# Mutating a minibinder against a head stabilization/decoration protein

The target is a head stabilization/decoration protein, or possibly one domain of it: MSYTDISNVYLYGNSEHKNYPVDVVDVVVTADTKIGDILNASGVLIAAADEANATFILIDERVTVDGGLAAGTHKLKVLARDCGVGESYIQVAAGADLAAAKTALEALGFKFESQLSA

The starting binder has 90 residues: MSDKIMIAIVEQYKKNFTKPETKRLANEVLDALKKGKSPKETIKALAPLIKALAKDPKYKSLAEQLRIVAKLWGEDNGLSEKEVDAILNN

Structure prediction before any mutation:
């Protein structure tokens, strides 16, 4: 519950402000949707064979609120570019390759950090 | 879930397909969505695509994700969960 808030995922942004890393995009929400979900460009959790299409990391706190979002499509905040991300609380669908998804995101300027220091 | 979002999801997934059969099945789903066919007809077009993907270990996870998306779309378009499951499981 407390371990998956935005501060464990979104560590830092682009200090130049020209490339602010947060967008609002359509995200397909299920009961299992969490902060740190890695999504493709259509807002769907990365599944196997889709890892190269990793585009966003979900950071919208509304997914953590019990009864807050019905299953379906919602406009939610995501990380989309040039940011630092704590790697301990990000995920893809079961059976997908997290490392491959991270590699795709690195091409978009994401940097992944160990969170042992919090 | 709008038809535009569903079209984008299917088009995104289709980029990962290498077999002519799965490309053809994806195109049939896209055709149903773009022409505004009934929700039942659209889910019927999705069923063989999902089934074909599920048979291939490379796409098993993607097939499960597409099943989840199809259920959400079908329910948003007036089908019950039971109706969607019955079509997708046949």
């Amino acid at each position: 519950m407390s371990y998956t808030d935005i501060s464990n995922v979104y560590l830092y942004g682009n200090s130049e402000h020209k490339n602010y890393p947060v967008d609002v995009v359509d995200v397909v929400v299920t009961a299992d949707t969490k902060i740190g979900d890695i999504l493709n460009a259509s807002g769907v959790l990365i599944a196997a064979a889709d890892e190269a299409n990793a585009t966003f990391i979900l950071i919208d706190e509304r997914v953590t609120v019990d009864g807050g979002l019905a299953a379906g499509t919602h406009k939610l905040k995501v990380l989309a570019r040039d940011c630092g991300v704590g790697e301990s609380y990000i995920q893809v669908a079961a059976g997908a390759d997290l490392a491959a998804a991270k590699t795709a995101l690195e091409a978009l300027g994401f940097k992944f950090e160990s969170q042992l220091s919090a | 879930m709008s038809d535009k979002i569903m079209i984008a999801i299917v088009e995104q997934y289709k980029k990962n397909f290498t077999k002519p059969e799965t490309k053809r099945l994806a195109n049939e789903v896209l055709d149903a969505l773009k022409k505004g066919k009934s929700p039942k007809e659209t889910i019927k077009a999705l069923a063989p695509l999902i089934k074909a993907l599920a048979k291939d270990p490379k796409y098993k996870s993607l097939a499960e994700q597409l099943r989840i998306v199809a259920k959400l779309w079908g329910e948003d378009n007036g089908l019950s969960e039971k109706e969607v499951d019955a079509i997708l499981n046949n």

The site is mostly loop, including target N40, S42, V44 and the alanine run A47–A49. Target D26, D50 and N53 add polar side chains, while V28 and T73 offer strand surface to pack against. The binder meets this site mainly with helices 1 and 4.

Every structure and binding effect here is computed, and none is measured. All mutations are in the binder, and each candidate is built on the current lead and compared with it.

## L62M

The L62M variant's predicted binding far outperforms the starting design's. In helix 4, L62 only grazes target A47–D50, whereas methionine settles against A49 and D50. Its flexible, unbranched chain probably reaches this loop more easily. Binder Q12 and Q65 lose their packing on target N53 and V44, respectively, but the candidate still becomes the lead.

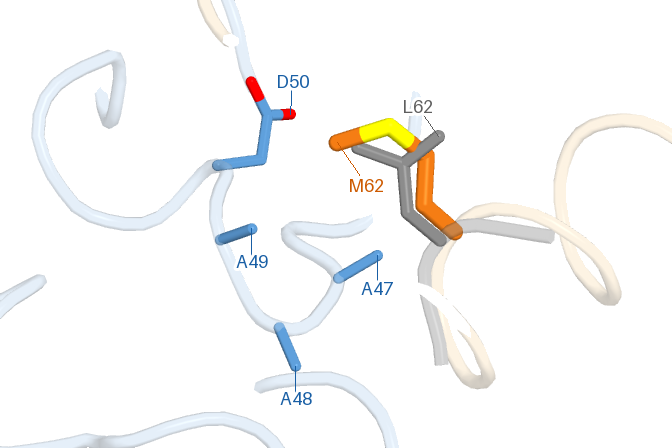
L62M beside target A47–D50, with the old side chain gray, the new one orange and target residues blue. Only one of the repeated predictions is pictured each time, with dashes for its possible hydrogen bonds; some don't hold up in repeat predictions, and the text doesn't count them.

## I9M, Y13M, S61Y and M62Q

With I9M, Y13M, S61Y and M62Q, the binder is predicted to bind far more weakly than the current lead. In the lead, I9 rests on target V44, Y13 and M62 touch target D50, and S61 hydrogen-bonds to the target backbone at A48 and A94. No reliable pose emerges for the variant, so crowding by tyrosine at 61 is only one possible cause.

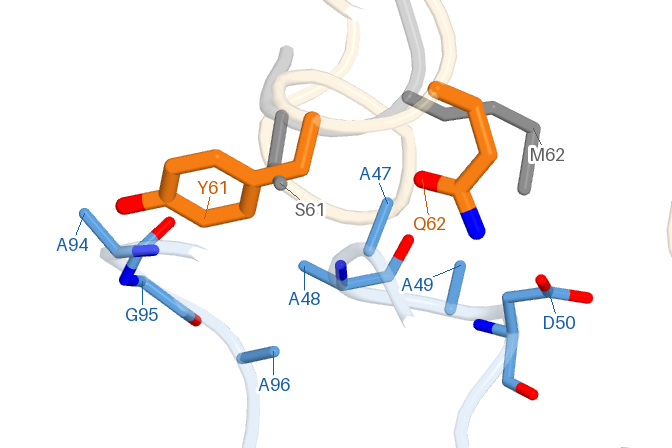
S61Y and M62Q overlaid on the lead's pose, near target A47–D50 and A94.

## I5R and T22S

Incorporating I5R and T22S is expected to reduce affinity. I5, in helix 1, lies against target D26 and T73. Arginine gains a salt bridge to D26 and a hydrogen bond to the target S42 backbone, but the T73 contact disappears, as does binder A8's backbone bond to S42. That may be a poor trade. Position 22, in helix 2, makes no lasting contact either way.

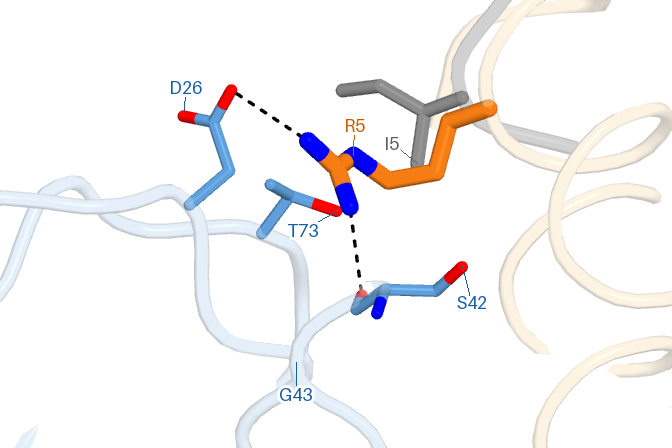
I5R with target D26, S42 and T73.

## I5K, A8N, Y59F and M62N

Together, I5K, A8N, Y59F and M62N severely compromise predicted affinity. They alter two helix 1 contacts and both Y59 and M62, which lean on target A49. The variant cannot be placed with confidence. Swapping methionine for short, polar asparagine is a plausible liability, though nothing isolates it.

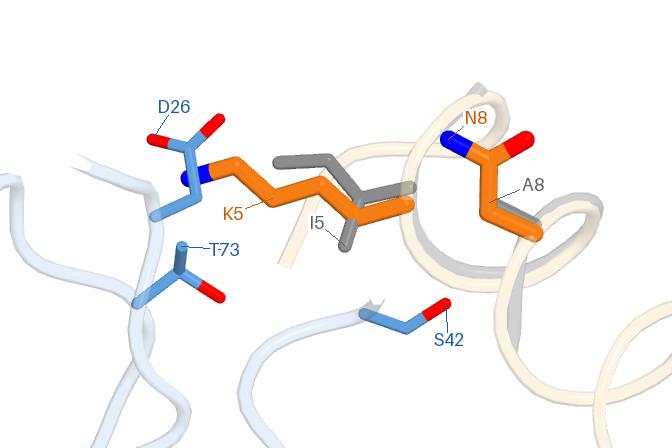
I5K and A8N overlaid on the lead's pose, near target D26, S42 and T73.

## I9M

The I9M variant shows greatly reduced binding in the prediction. Both side chains reach target V44 from helix 1, and M9 adds a backbone hydrogen bond to target S42. However, binder A8 loses its own bond to S42, and binder N16 loses those to target D50 and N53. Isoleucine's compact, branched shape may keep the helix seated for these bonds.

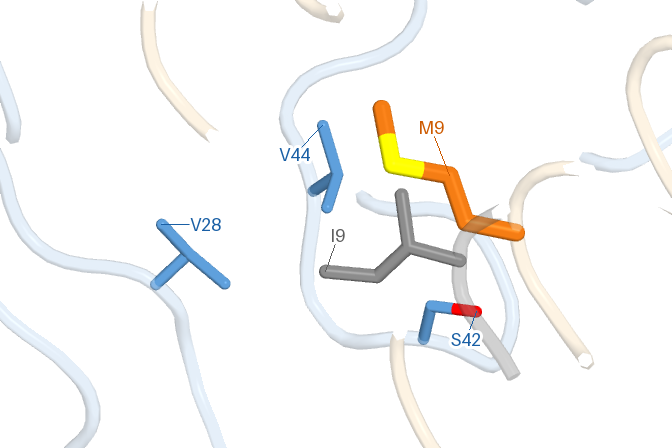
I9M with target V28, S42 and V44.

## A8G, Y13F, N16E and S61F

The model suggests that A8G, Y13F, N16E and S61F leave affinity far lower than before. Without a dependable pose, chemistry offers only suspects. Glycine can loosen helix 1, E16 puts an acid where asparagine bonds to target D50, and F61 lacks a hydroxyl to offer the target backbone. The lead still carries only L62M.

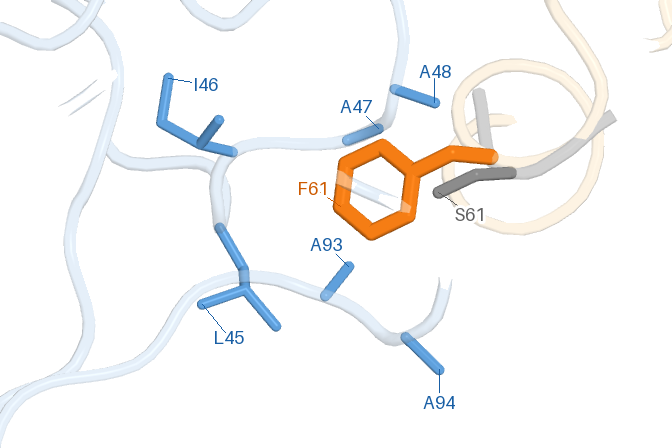
S61F overlaid on the lead's pose, near target L45–A48, A93 and A94.

## Y59F and V69I

In modelled binding, the Y59F and V69I variant outperforms the current lead. Loop residue 59 keeps its contact with target A49 without the hydroxyl. In helix 4, V69 merely brushes target V28, while the larger isoleucine packs against target V44. Binder Q65 also gains a hydrogen bond to the target L45 backbone. The new contacts point toward V69I, but neither mutation is tested alone. Both carry forward.

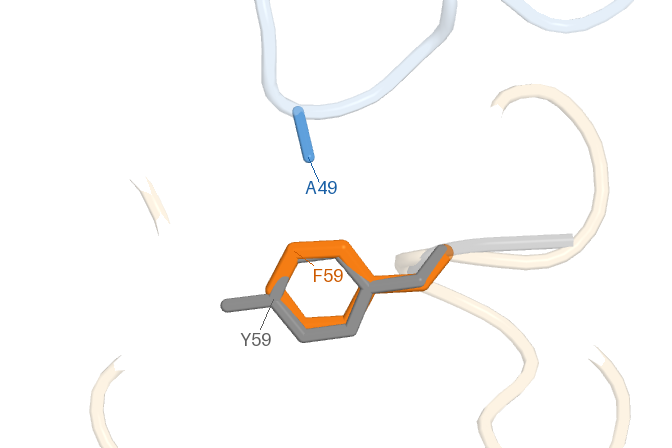
Y59F beside target A49.

## Q65N and I69Y

With Q65N and I69Y, the binder is expected to bind far more weakly than the current lead. Asparagine may be too short to keep glutamine's bond to target L45, and tyrosine may fit poorly against target V44. The variant has no trustworthy pose to confirm either idea.

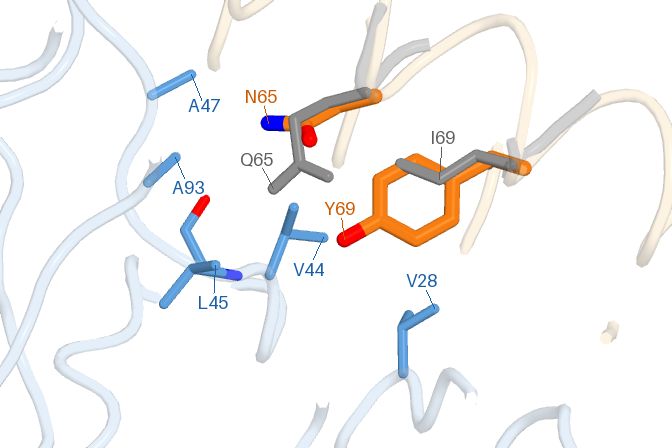
Q65N and I69Y overlaid on the lead's pose, near target V28, V44 and L45.

## Q12E, M62A, Q65N and I69F

Incorporating Q12E, M62A, Q65N and I69F sharply reduces predicted affinity. The original residues contact target N40, A49, L45 and V44, respectively, and the variant's placement is uncertain. Shortening two side chains on helix 4 while enlarging another could spoil its fit.

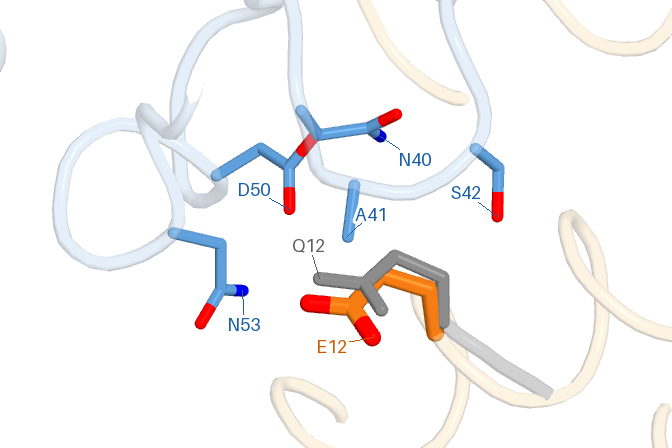
Q12E overlaid on the lead's pose, near target N40–S42, D50 and N53.

## Q12E

The Q12E mutation alone compromises computed affinity. Glutamine and glutamate both sit against target N40 from helix 1, so the contacts do not explain the drop. Partly burying a charge without new hydrogen bonds is one possibility. The lead keeps Q12.

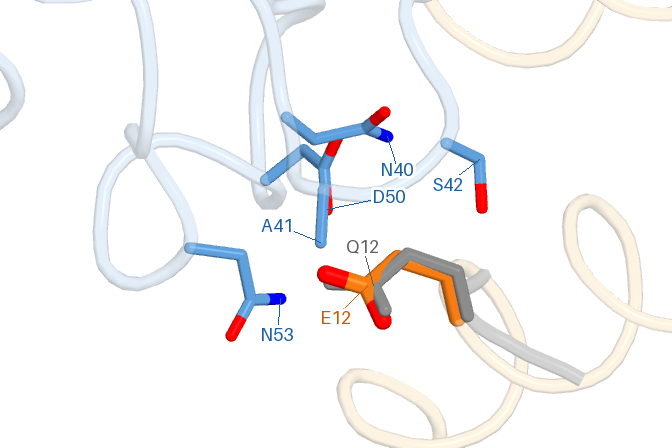
Q12E with target N40–S42, D50 and N53.

## I5D, K58D, F59A and M62A

The variant with I5D, K58D, F59A and M62A shows much weaker predicted binding. In the lead, I5 touches target T73, while K58, F59 and M62 gather around target A49. Shortening all three probably strips away that cover, although there is no convincing pose to inspect.

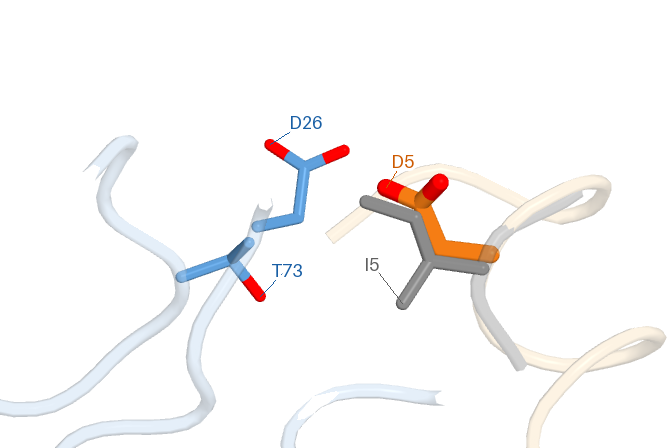
I5D overlaid on the lead's pose, near target D26 and T73.

## I5D and D76A

The model suggests that I5D and D76A leave affinity about where it is. D5 keeps isoleucine's packing on target T73 and adds a hydrogen bond to it, but sits near the like charge of target D26. These effects may cancel. Binder Q65 picks up target A47, while position 76 in helix 4 has no stable contact before or after. Neither mutation is kept.

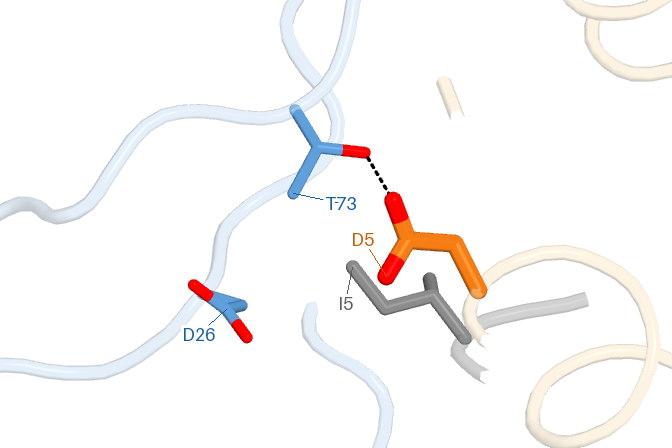
I5D with target D26 and T73.

## S61T

The S61T variant's predicted binding parallels the current lead's. In helix 4, threonine retains the hydrogen bond to the target A94 backbone, gives up serine's bond and packing with target A48, and rests on A47 instead. This looks like an even exchange between small hydroxyl side chains, and the lead is unchanged.

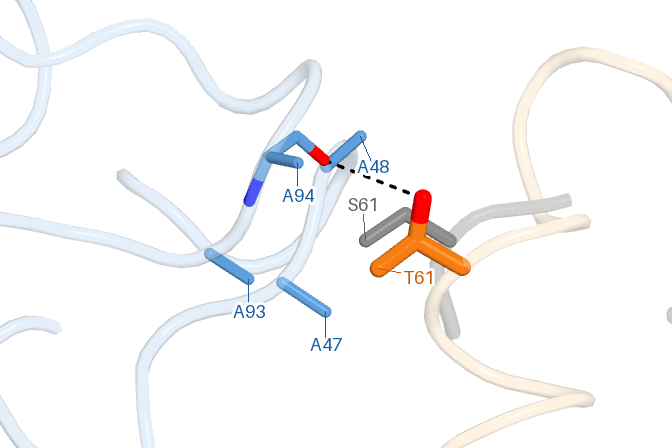
S61T with target A47, A48, A93 and A94.

## Q12E, K15T, S61T and I68E

With Q12E, K15T, S61T and I68E, the binder is predicted to bind more strongly than the current lead. Where Q12 only touches target N40, E12 also packs against target A41 and N53. It hydrogen-bonds to the target's A41 and S42 backbone and S42 side chain, and its own backbone bonds to N53.

T15, replacing a helix 1 lysine with no steady contact, also bonds to target N53, which binder N16 releases. T61 behaves as before, binder Q65 gains target A47, and position 68 in helix 4 loses its faint contact with target T30.

Alone, Q12E hurts and S61T is neutral, so context seems to matter. Perhaps T15 helps seat helix 1 so that glutamate finds partners. All four mutations carry forward.

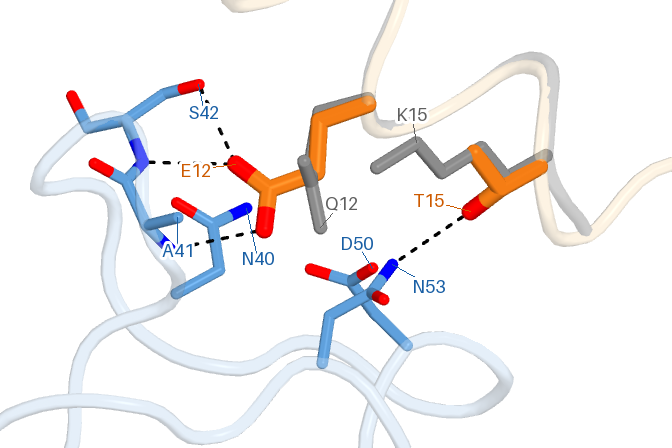
Q12E and K15T with target N40–S42, D50 and N53.

## I5F and L72K

Incorporating I5F and L72K is expected to reduce affinity greatly. F5 keeps target D26 and T73 and adds V28. In helix 4, K72 keeps target G72 but loses leucine's contact with target A71, and binder Q65 slips off target A47. Either mutation could be responsible, and the ring's extra contact does not rescue the pair.

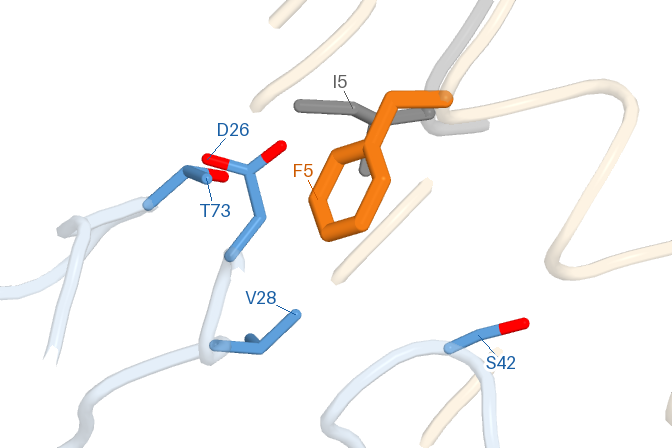
I5F with target D26, V28, S42 and T73.

## I69Y

The I69Y mutation badly compromises modelled affinity. Tyrosine retains isoleucine's contact with target V44 and adds target V28, so lost contacts cannot explain the result. A large ring with a polar tip probably suits these valines less well than a compact aliphatic side chain.

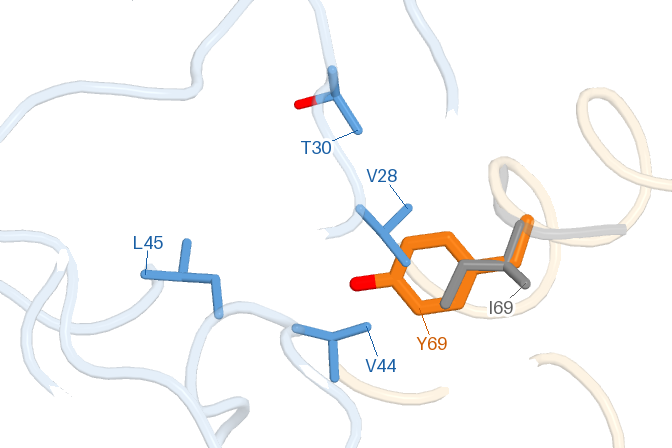
I69Y with target V28, T30, V44 and L45.

## E12K, M62R, E68F and L72R

The variant with E12K, M62R, E68F and L72R shows greatly reduced computed binding. No reliable pose is found. Lysine cannot accept hydrogen bonds as E12 can around target S42, and arginines replace hydrophobic contacts with target A49 and A71, so each is a plausible cause. E68 has no steady contact to lose.

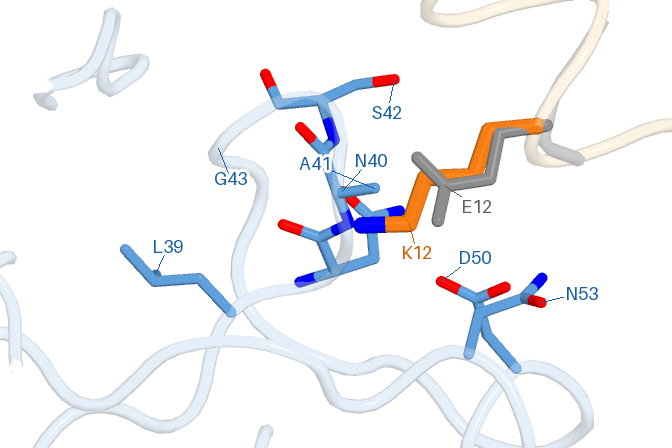
E12K overlaid on the lead's pose, near target N40–S42, D50 and N53.

## The final design

The best design combines Q12E, K15T, Y59F, S61T, L62M, I68E and V69I: MSDKIMIAIVEEYKTNFTKPETKRLANEVLDALKKGKSPKETIKALAPLIKALAKDPKFKTMAEQLREIAKLWGEDNGLSEKEVDAILNN

It is predicted to bind far better than the start, with a confidently modelled interface.

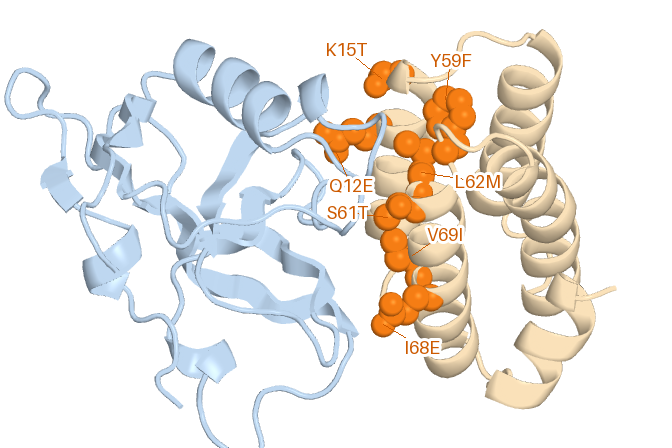
The final complex, with the target pale blue, the binder pale orange and side chains that differ from the start as orange spheres.

## What this target wants

The predictions favor close hydrophobic packing on the target's small side chains. Binder M62, supported by F59 and K58, covers target A49, and methionine there is the clearest single gain. Isoleucines at binder 9 and 69 suit target V44. Binder I5 and L72 add packing, although position 5 tolerates aspartate alongside D76A.

They also favor polar groups that reach the target's loop backbone: serine or threonine at binder 61 for target A94, and glutamine at 65 for target L45. Glutamate at binder 12 engages target A41 and S42, but is favored only in the combination with T15, T61 and E68. Binder Y13 and N16 hold target D50, and T15 bonds to target N53.

The clearest things to avoid are methionine at 9, tyrosine at 69 and Q12E alone. Aromatics at 61, short or polar residues at 62 and positive charges at 72 also look unfavorable, though only from combined mutations. An added contact or salt bridge does not by itself improve predicted binding, so check what the rest of the interface gives up.